Engineering a nanobody against an AlpA family phage regulatory protein

The target is an AlpA family phage regulatory protein from Sphingomonadales, possibly a single domain of it.

Target sequence: MTETANTQPTSPERLVYRQRDLQELLGLSRNAIERLIAEHGLSPPIQLGPRSKGWLASEVHDWLDKRKAEREQRERPERPCA

Starting nanobody: QVQLVESGGGSVQAGGSLRLSCAASGNTSIVNAYGWFRQGPGKEREGVASIYSLLGDTYYTDSVKGRFTISQDNAKNTIYLQMNSLKPEDTAMYFCAGARRWDGDGPDESDFDYWGRGTQVTVSS

Computed backbone of the complex, before any changes:
């Protein structure tokens, strides 16, 4: 018994971001990425091979969600109607 | 195709406060960093503060840390510089600038593509 996959769900566009890809995605310089790793909880890159590093896309997106939630907490109106 | 217009400059006594505003318009979606620069009499223009538009991370030059605060209101496309505990050496023309990339360390003038015309801040002794 085989399930026929007549519609393939699209894979995530990327599982891994390289340095240039992450810079373009986030609008950041190399120095800014290093600062975000050091001071703001962005996961460091993982080793992909002997001379190759990249970021797991899942970790980047999880980090973005966390940072956006933190920003929204600061910007949320404090007083809903009573 | 990004316009930046500064306001809020003026004269103030030492120890006082001012808030500068920078209204951004045009194709602002390509701007990922805003910065404030200043140029004092007889001096080169220097970076003062920058902000990463997406997440609000900031940078300040050492001489203004603890006294100046950069912030943004995304709903209004406006960037602010709150300047407290002003000193005569803060006297300068202040410029708002925009960049396609945020550098994180300090605003380098060469990385900023869009510039306002400036607003004068004068701090008296």
């Amino acid at each position: 018994m085989t399930e026929t996959a007549n519609t393939q769900p699209t894979s995530p566009e990327r599982l891994v971001y390289r340095q240039r890809d992450l810079q373009e995605l986030l609008g950041l310089s190399r120095n800014a990425i290093e600062r975000l790793i050091a001071e703001h909880g962005l996961s460091p890159p993982i080793q992909l091979g002997p001379r190759s590093k990249g970021w797991l896309a899942s970790e980047v997106h999880d980090w973005l969600d966390k940072r956006k939630a933190e920003r929204e907490q600061r910007e949320r109106p404090e007083r809903p109607c009573a | 195709q990004v316009q930046l217009v500064e306001s809020g400059g003026g004269s103030v006594q030492a120890g006082g406060s001012l808030r500068l505003s920078c209204a951004a318009s045009g194709n602002t979606s390509i701007v990922n960093a805003y910065g404030w620069f200043r140029q004092g009499p007889g001096k080169e223009r220097e970076g003062v503060a920058s902000i990463y538009s997406l997440l609000g991370d900031t940078y300040y030059t050492d001489s203004v840390k603890g006294r100046f605060t950069i912030s943004q209101d995304n709903a209004k496309n406006t960037i602010y510089l709150q300047m407290n505990s002003l000193k005569p050496e803060d006297t300068a023309m202040y410029f708002c600038a925009g960049a396609r990339r945020w550098d994180g360390d300090g605003p380098d003038e060469s990385d900023f593509d869009y510039w306002g015309r400036g607003t004068q801040v004068t701090v008296s002794s």

All structures and outcomes here are computed predictions, and none has been tested by experiment.

Binding to the target under Y52E is predicted to be severely impaired. In the starting design, the first incumbent, Tyr52 of CDR2 (numbering each chain sequentially) lies against target Leu26 and Leu28 and hydrogen-bonds to the Leu26 backbone. The mutant has no reliable bound pose, plausibly because a charged carboxylate suits neither leucine.

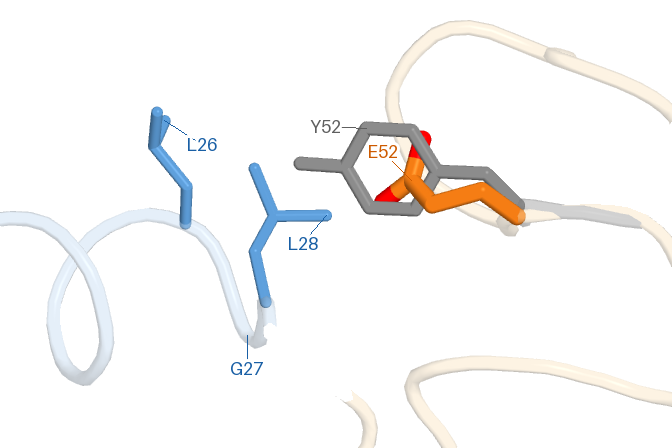
Y52E overlaid on the incumbent's pose, with the old side chain gray, the new one orange, and target Leu26, Gly27 and Leu28 blue. Dashes in these pictures mark polar contacts in a single prediction; the description keeps to bonds found in a majority of the models.

Carrying Y52L, the binder forms a modelled interaction far weaker than the incumbent's. Leucine is hydrophobic but lacks tyrosine's ring and hydroxyl, and the binder's placement becomes uncertain. Hydrophobicity alone appears insufficient.

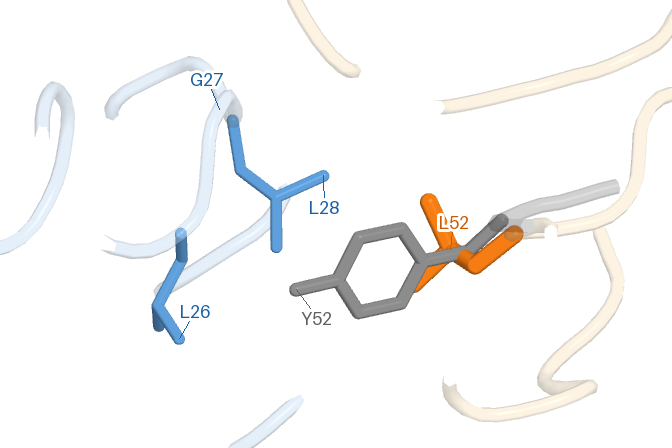
Y52L beside target Leu26, Gly27 and Leu28.

The binder bearing Y52I is predicted to underperform the incumbent badly. It too finds no definite pose. Short, branched isoleucine probably cannot reproduce the ring's fit against the target leucines, and its side chain offers no hydrogen bond.

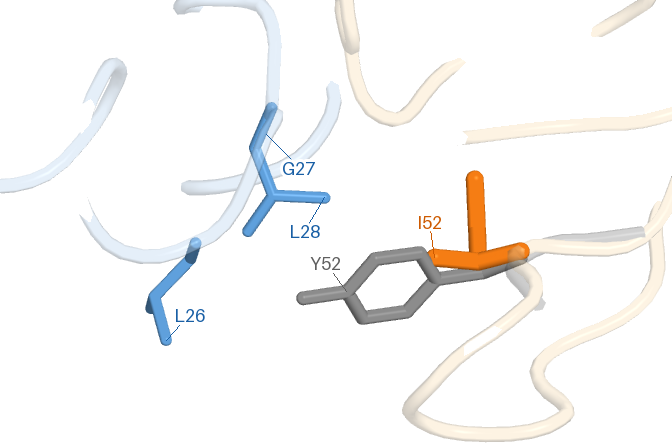
Y52I overlaid near target Leu26, Gly27 and Leu28.

With Y52K + D57E, computed binding falls steeply. Lysine replaces the ring with a flexible, charged chain, while glutamate lengthens binder Asp57, the CDR2 residue that forms a salt bridge with target Arg67. No dependable complex emerges. Losing tyrosine may be explanation enough, but the two effects cannot be separated.

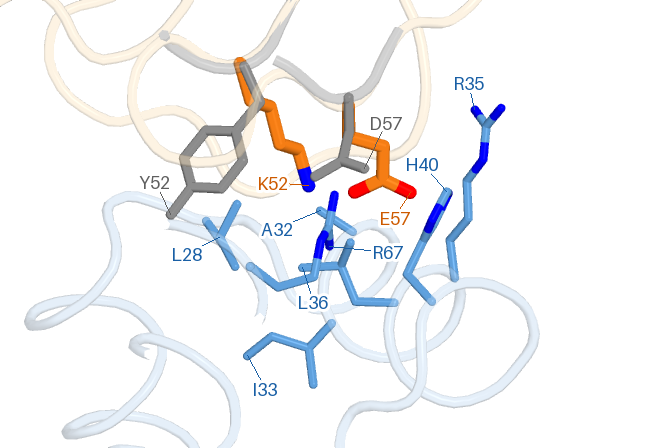
Y52K + D57E overlaid near target Leu28, Leu36, His40 and Arg67.

R100F likely leaves complex formation about unchanged. Arg100 in the binder's CDR3 only grazes target Gly27, as does phenylalanine, which suggests a peripheral position. Binder Leu55 gains contact with target Leu64 to no evident benefit, and the swap is not kept.

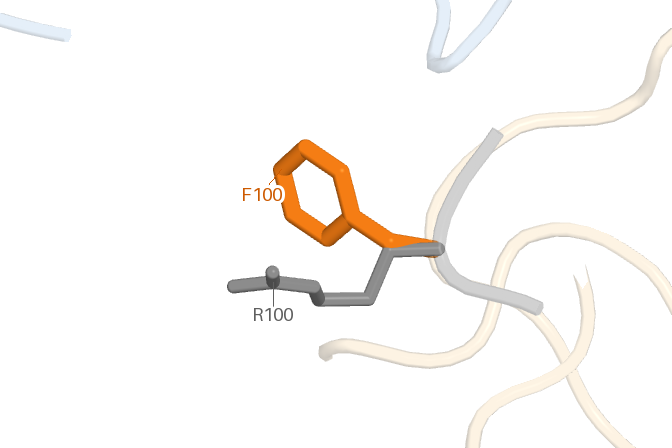
R100F, with no target residue near enough to draw.

Under L54E, predicted binding is greatly impaired. Leu54 of CDR2 hydrogen-bonds through its backbone to target Arg71. Glutamate could in principle keep that bond and attract the arginine, yet the mutant cannot be placed with confidence. The original contact does not explain this loss.

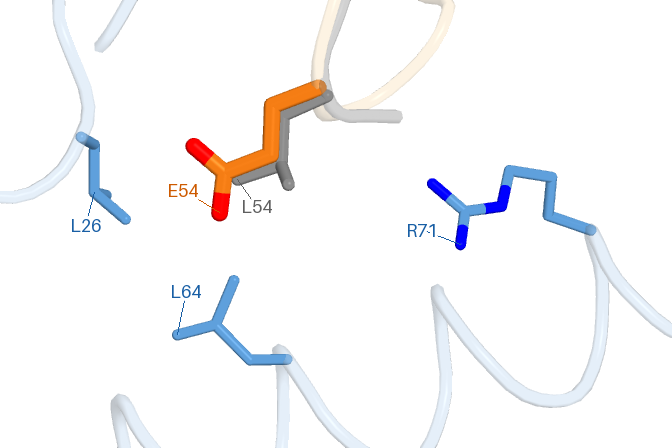
L54E overlaid near target Leu26, Leu64 and Arg71.

Carrying D57N, the binder is expected to interact far more weakly than the incumbent. Asparagine retains aspartate's shape but lacks the charge for the salt bridge to target Arg67, and the pose becomes unreliable. The swap probably gives up an interaction without supplying a replacement.

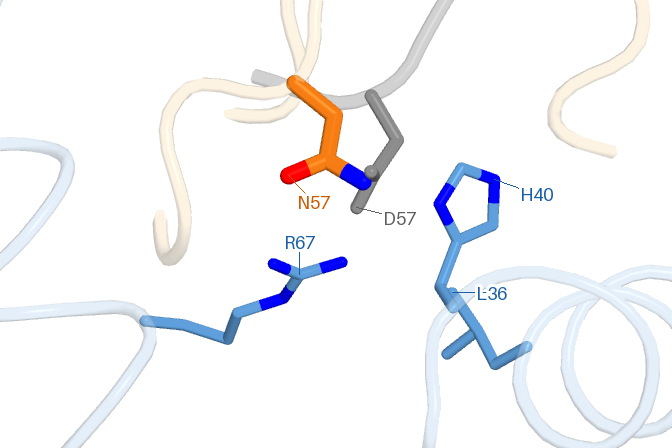
D57N beside target Leu36, His40 and Arg67.

The binder bearing L55W falls far short of the incumbent in the predictions. Leu55 of CDR2 nestles against target Trp63 and Arg67. The mutant has no convincing pose, perhaps because the much larger indole cannot fit that space.

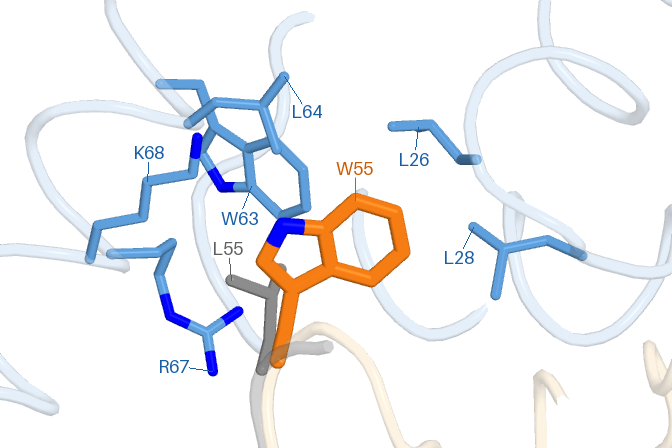
L55W overlaid near target Trp63, Leu64, Arg67 and Lys68.

With Y52F, modelled binding drops sharply. Phenylalanine preserves the ring and removes only the hydroxyl, yet even this leaves the binder's placement in doubt. The hydrogen bond to the backbone of target Leu26 therefore seems central to the role of binder Tyr52. The starting design remains the incumbent.

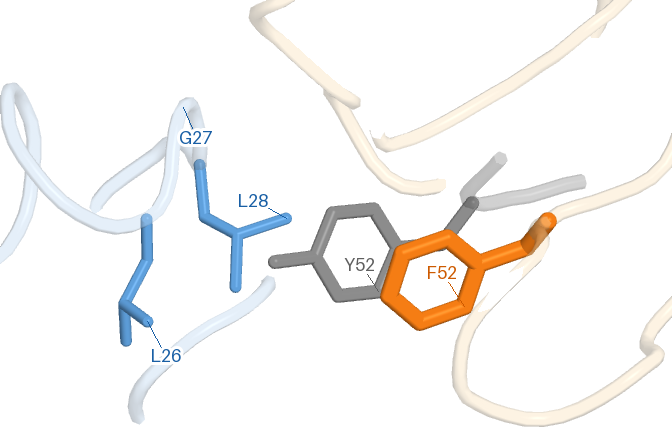
Y52F beside target Leu26, Gly27 and Leu28.

D103H + E109P likely favors complex formation, and this mutant becomes the incumbent. Both swaps lie in CDR3. Binder Asp103 touches and hydrogen-bonds to target Ser29, whereas histidine keeps only the packing. Position 109 makes no lasting target contact before or after. Proline may stiffen the loop, or shedding two negative charges may help, but the contacts do not explain the gain and neither swap can be credited alone.

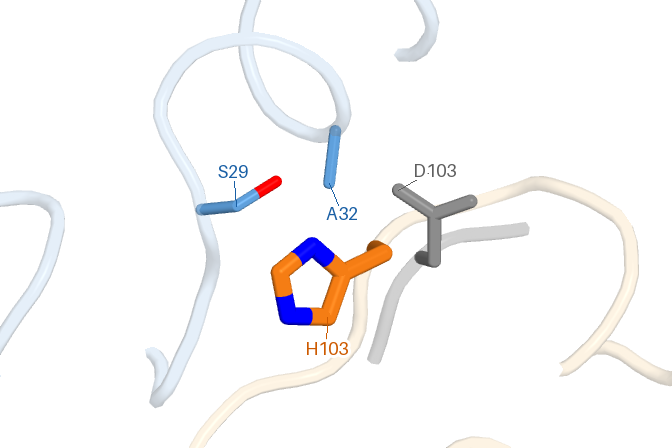
D103H near target Ser29 and Ala32, with the previous binder overlaid on the new pose.

Binding under Y52R + R101E is predicted to be heavily impaired. In the incumbent, Arg101 of CDR3 rests against target Gln23, Gly27 and Leu28, hydrogen-bonds to the Leu28 backbone and forms a salt bridge with Glu24. The mutant yields no trustworthy pose. Charge reversal could repel target Glu24, although the loss of binder Tyr52 might suffice by itself.

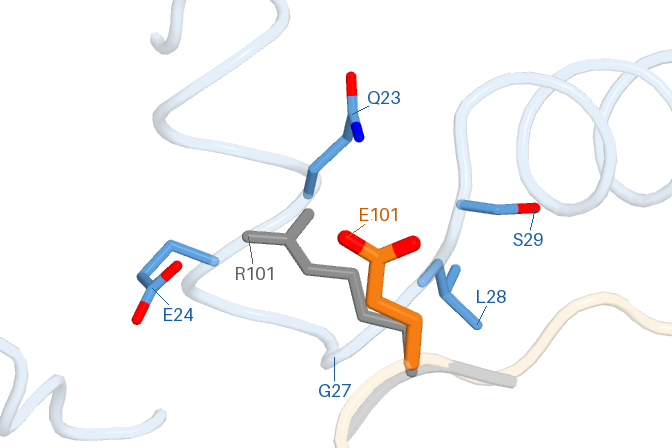
R101E overlaid near target Gln23, Glu24, Gly27 and Leu28.

Carrying W102Y, the binder forms a much weaker computed interaction than the incumbent. Trp102 of CDR3 makes backbone-to-backbone hydrogen bonds with target Gly27 and Ser29 while its side chain leans on Leu28. With tyrosine the pose is uncertain, suggesting that the larger indole helps hold this backbone pairing in place.

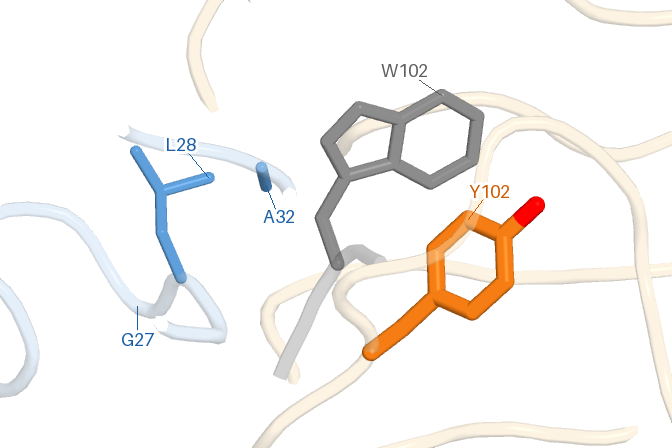
W102Y overlaid near target Gly27, Leu28 and Ala32.

The binder bearing D57Y is predicted to outperform the incumbent, and replaces it. The salt bridge to target Arg67 disappears, and Tyr57 instead lies against target His40. Elsewhere, binder Leu54 gains contact with target Leu26, and binder Trp102 with target Ala32 and Leu36. The negative charge is thus dispensable: unlike asparagine, tyrosine appears to repay its loss with a broad ring and closer packing across the interface.

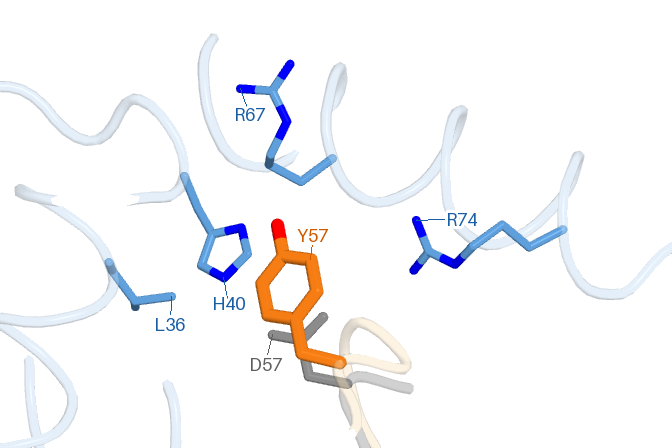
D57Y beside target Leu36, His40, Arg67 and Arg74.

With S53K, predicted binding goes up, and the swap joins the incumbent. At this CDR2 position, serine and lysine alike only brush target Arg71, so direct contacts do not account for the improvement. An effect on loop shape or overall charge is possible.

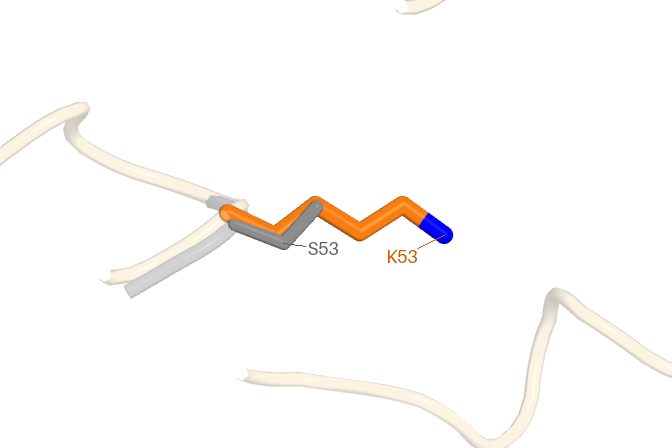
S53K, with no target residue near enough to draw.

W102Q likely disfavors complex formation strongly. Binder Trp102 now covers target Leu28, Ala32 and Leu36 in addition to making its backbone hydrogen bonds. Glutamine gives no well-defined complex. Since tyrosine also fares poorly, this hydrophobic patch seems to need tryptophan's broad, largely nonpolar surface.

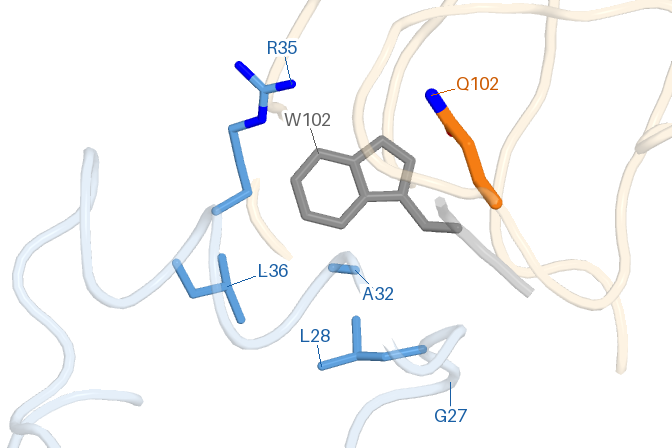
W102Q overlaid near target Leu28, Ala32 and Leu36.

Under I51K + D105E, modelled binding is severely impaired. Ile51 of CDR2 scarcely reaches target Glu75, whereas lysine forms a salt bridge with it, and the backbone of binder Gly56 gains a hydrogen bond to target Arg74. In CDR3, Asp105 skims target Arg35, and glutamate skims both Asn31 and Arg35. However, binder Leu54 parts from target Leu26, while target Ser29 loses its packing with binder Arg101 and a hydrogen bond with the Trp102 backbone. The new polar contacts apparently cannot offset these losses, though which swap is responsible remains unknown.

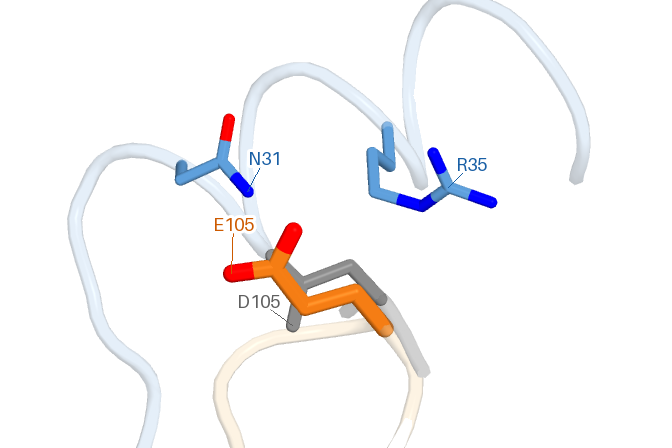
D105E beside target Asn31 and Arg35.

Carrying R100W + R101F, the binder is expected to hold the target far more weakly than the incumbent does. Trp100, like arginine, hardly meets target Gly27. Phe101 still rests on target Gly27 and Leu28 but lacks arginine's contact with Ser29 and its hydrogen bond to the Leu28 backbone. Binder Leu54 and Leu55 also lose target Leu26 and Leu64, respectively, and the backbone of binder Trp102 loses a hydrogen bond to target Ser29. The tolerance of R100F points toward position 101 as the cause, without proving it.

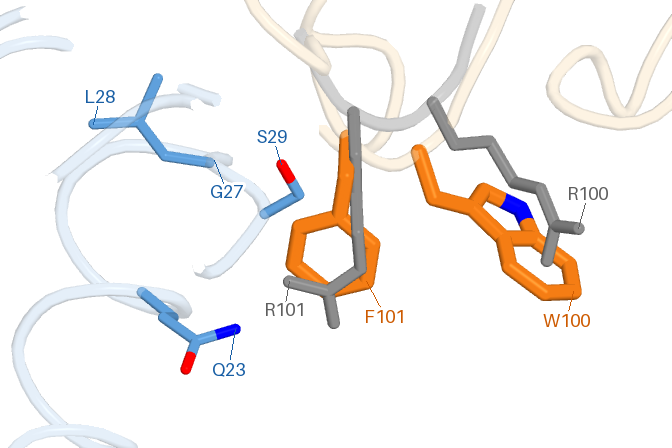
R100W + R101F beside target Gln23, Gly27, Leu28 and Ser29.

The binder bearing N32W is predicted to perform much like the incumbent. Asn32 of CDR1 sits against target Gly27, and tryptophan extends that contact to Leu26, while a hydrogen bond between the backbone of binder Trp102 and target Ser29 is lost. Gain and loss may cancel, and the swap is not retained.

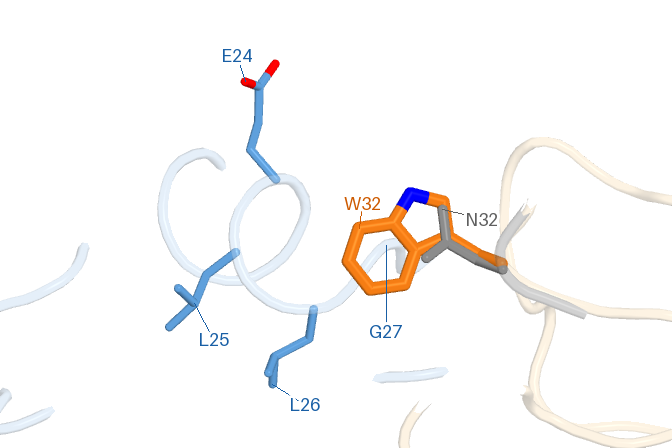
N32W beside target Glu24, Leu25, Leu26 and Gly27.

With R101G, computed binding plunges. Glycine removes the side chain that lies along target Gly27, Leu28 and Ser29, and the binder has no clear pose. Lost packing and a more flexible CDR3 are both plausible causes, and this single swap supports an important role for Arg101.

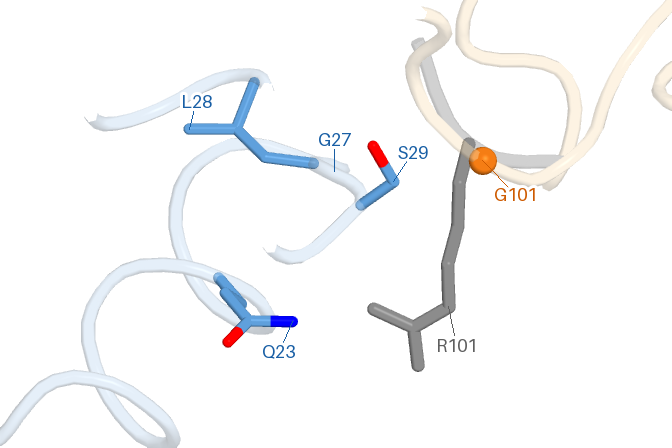
R101G overlaid near target Gln23, Gly27, Leu28 and Ser29.

The best design overall carries S53K + D57Y + D103H + E109P. It is predicted to bind far better than the starting nanobody, and its interface is modelled with confidence.

Final nanobody: QVQLVESGGGSVQAGGSLRLSCAASGNTSIVNAYGWFRQGPGKEREGVASIYKLLGYTYYTDSVKGRFTISQDNAKNTIYLQMNSLKPEDTAMYFCAGARRWHGDGPDPSDFDYWGRGTQVTVSS

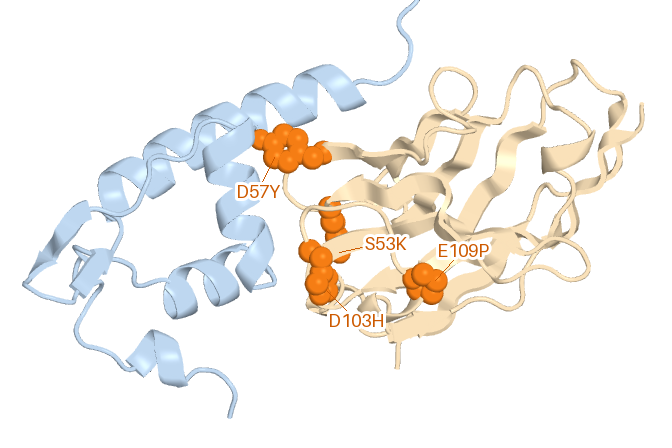
The whole final complex, with the target pale blue, the binder pale orange and the side chains changed from the start as orange spheres.

Against this target, the predictions favor a binder that grips the stretch from Leu26 to Ser29 with both packing and hydrogen bonds to its backbone. That calls for tyrosine, hydroxyl included, at binder position 52, arginine at 101, and tryptophan at 102, which also covers target Ala32 and Leu36. In CDR2, leucine is favored at 54, beside target Leu26, and at 55, against the helical target residues Trp63, Leu64, Arg67 and Lys68. Position 57 does best with a tyrosine ring against target Leu36 and His40. Binder Lys53 and the pairing of His103 with Pro109 are worth keeping, although the reasons are unclear.

The predictions argue against replacing binder Tyr52 or Trp102 even with a similar aromatic, stripping away the Arg101 side chain, placing an acid at 54, crowding 55 with tryptophan, or neutralizing 57 without adding packing. The aromatic swaps tried alone at 32 and 100 bring no advantage, and a new salt bridge is unlikely to pay if it comes with a looser modelled hold on target Leu26 to Ser29.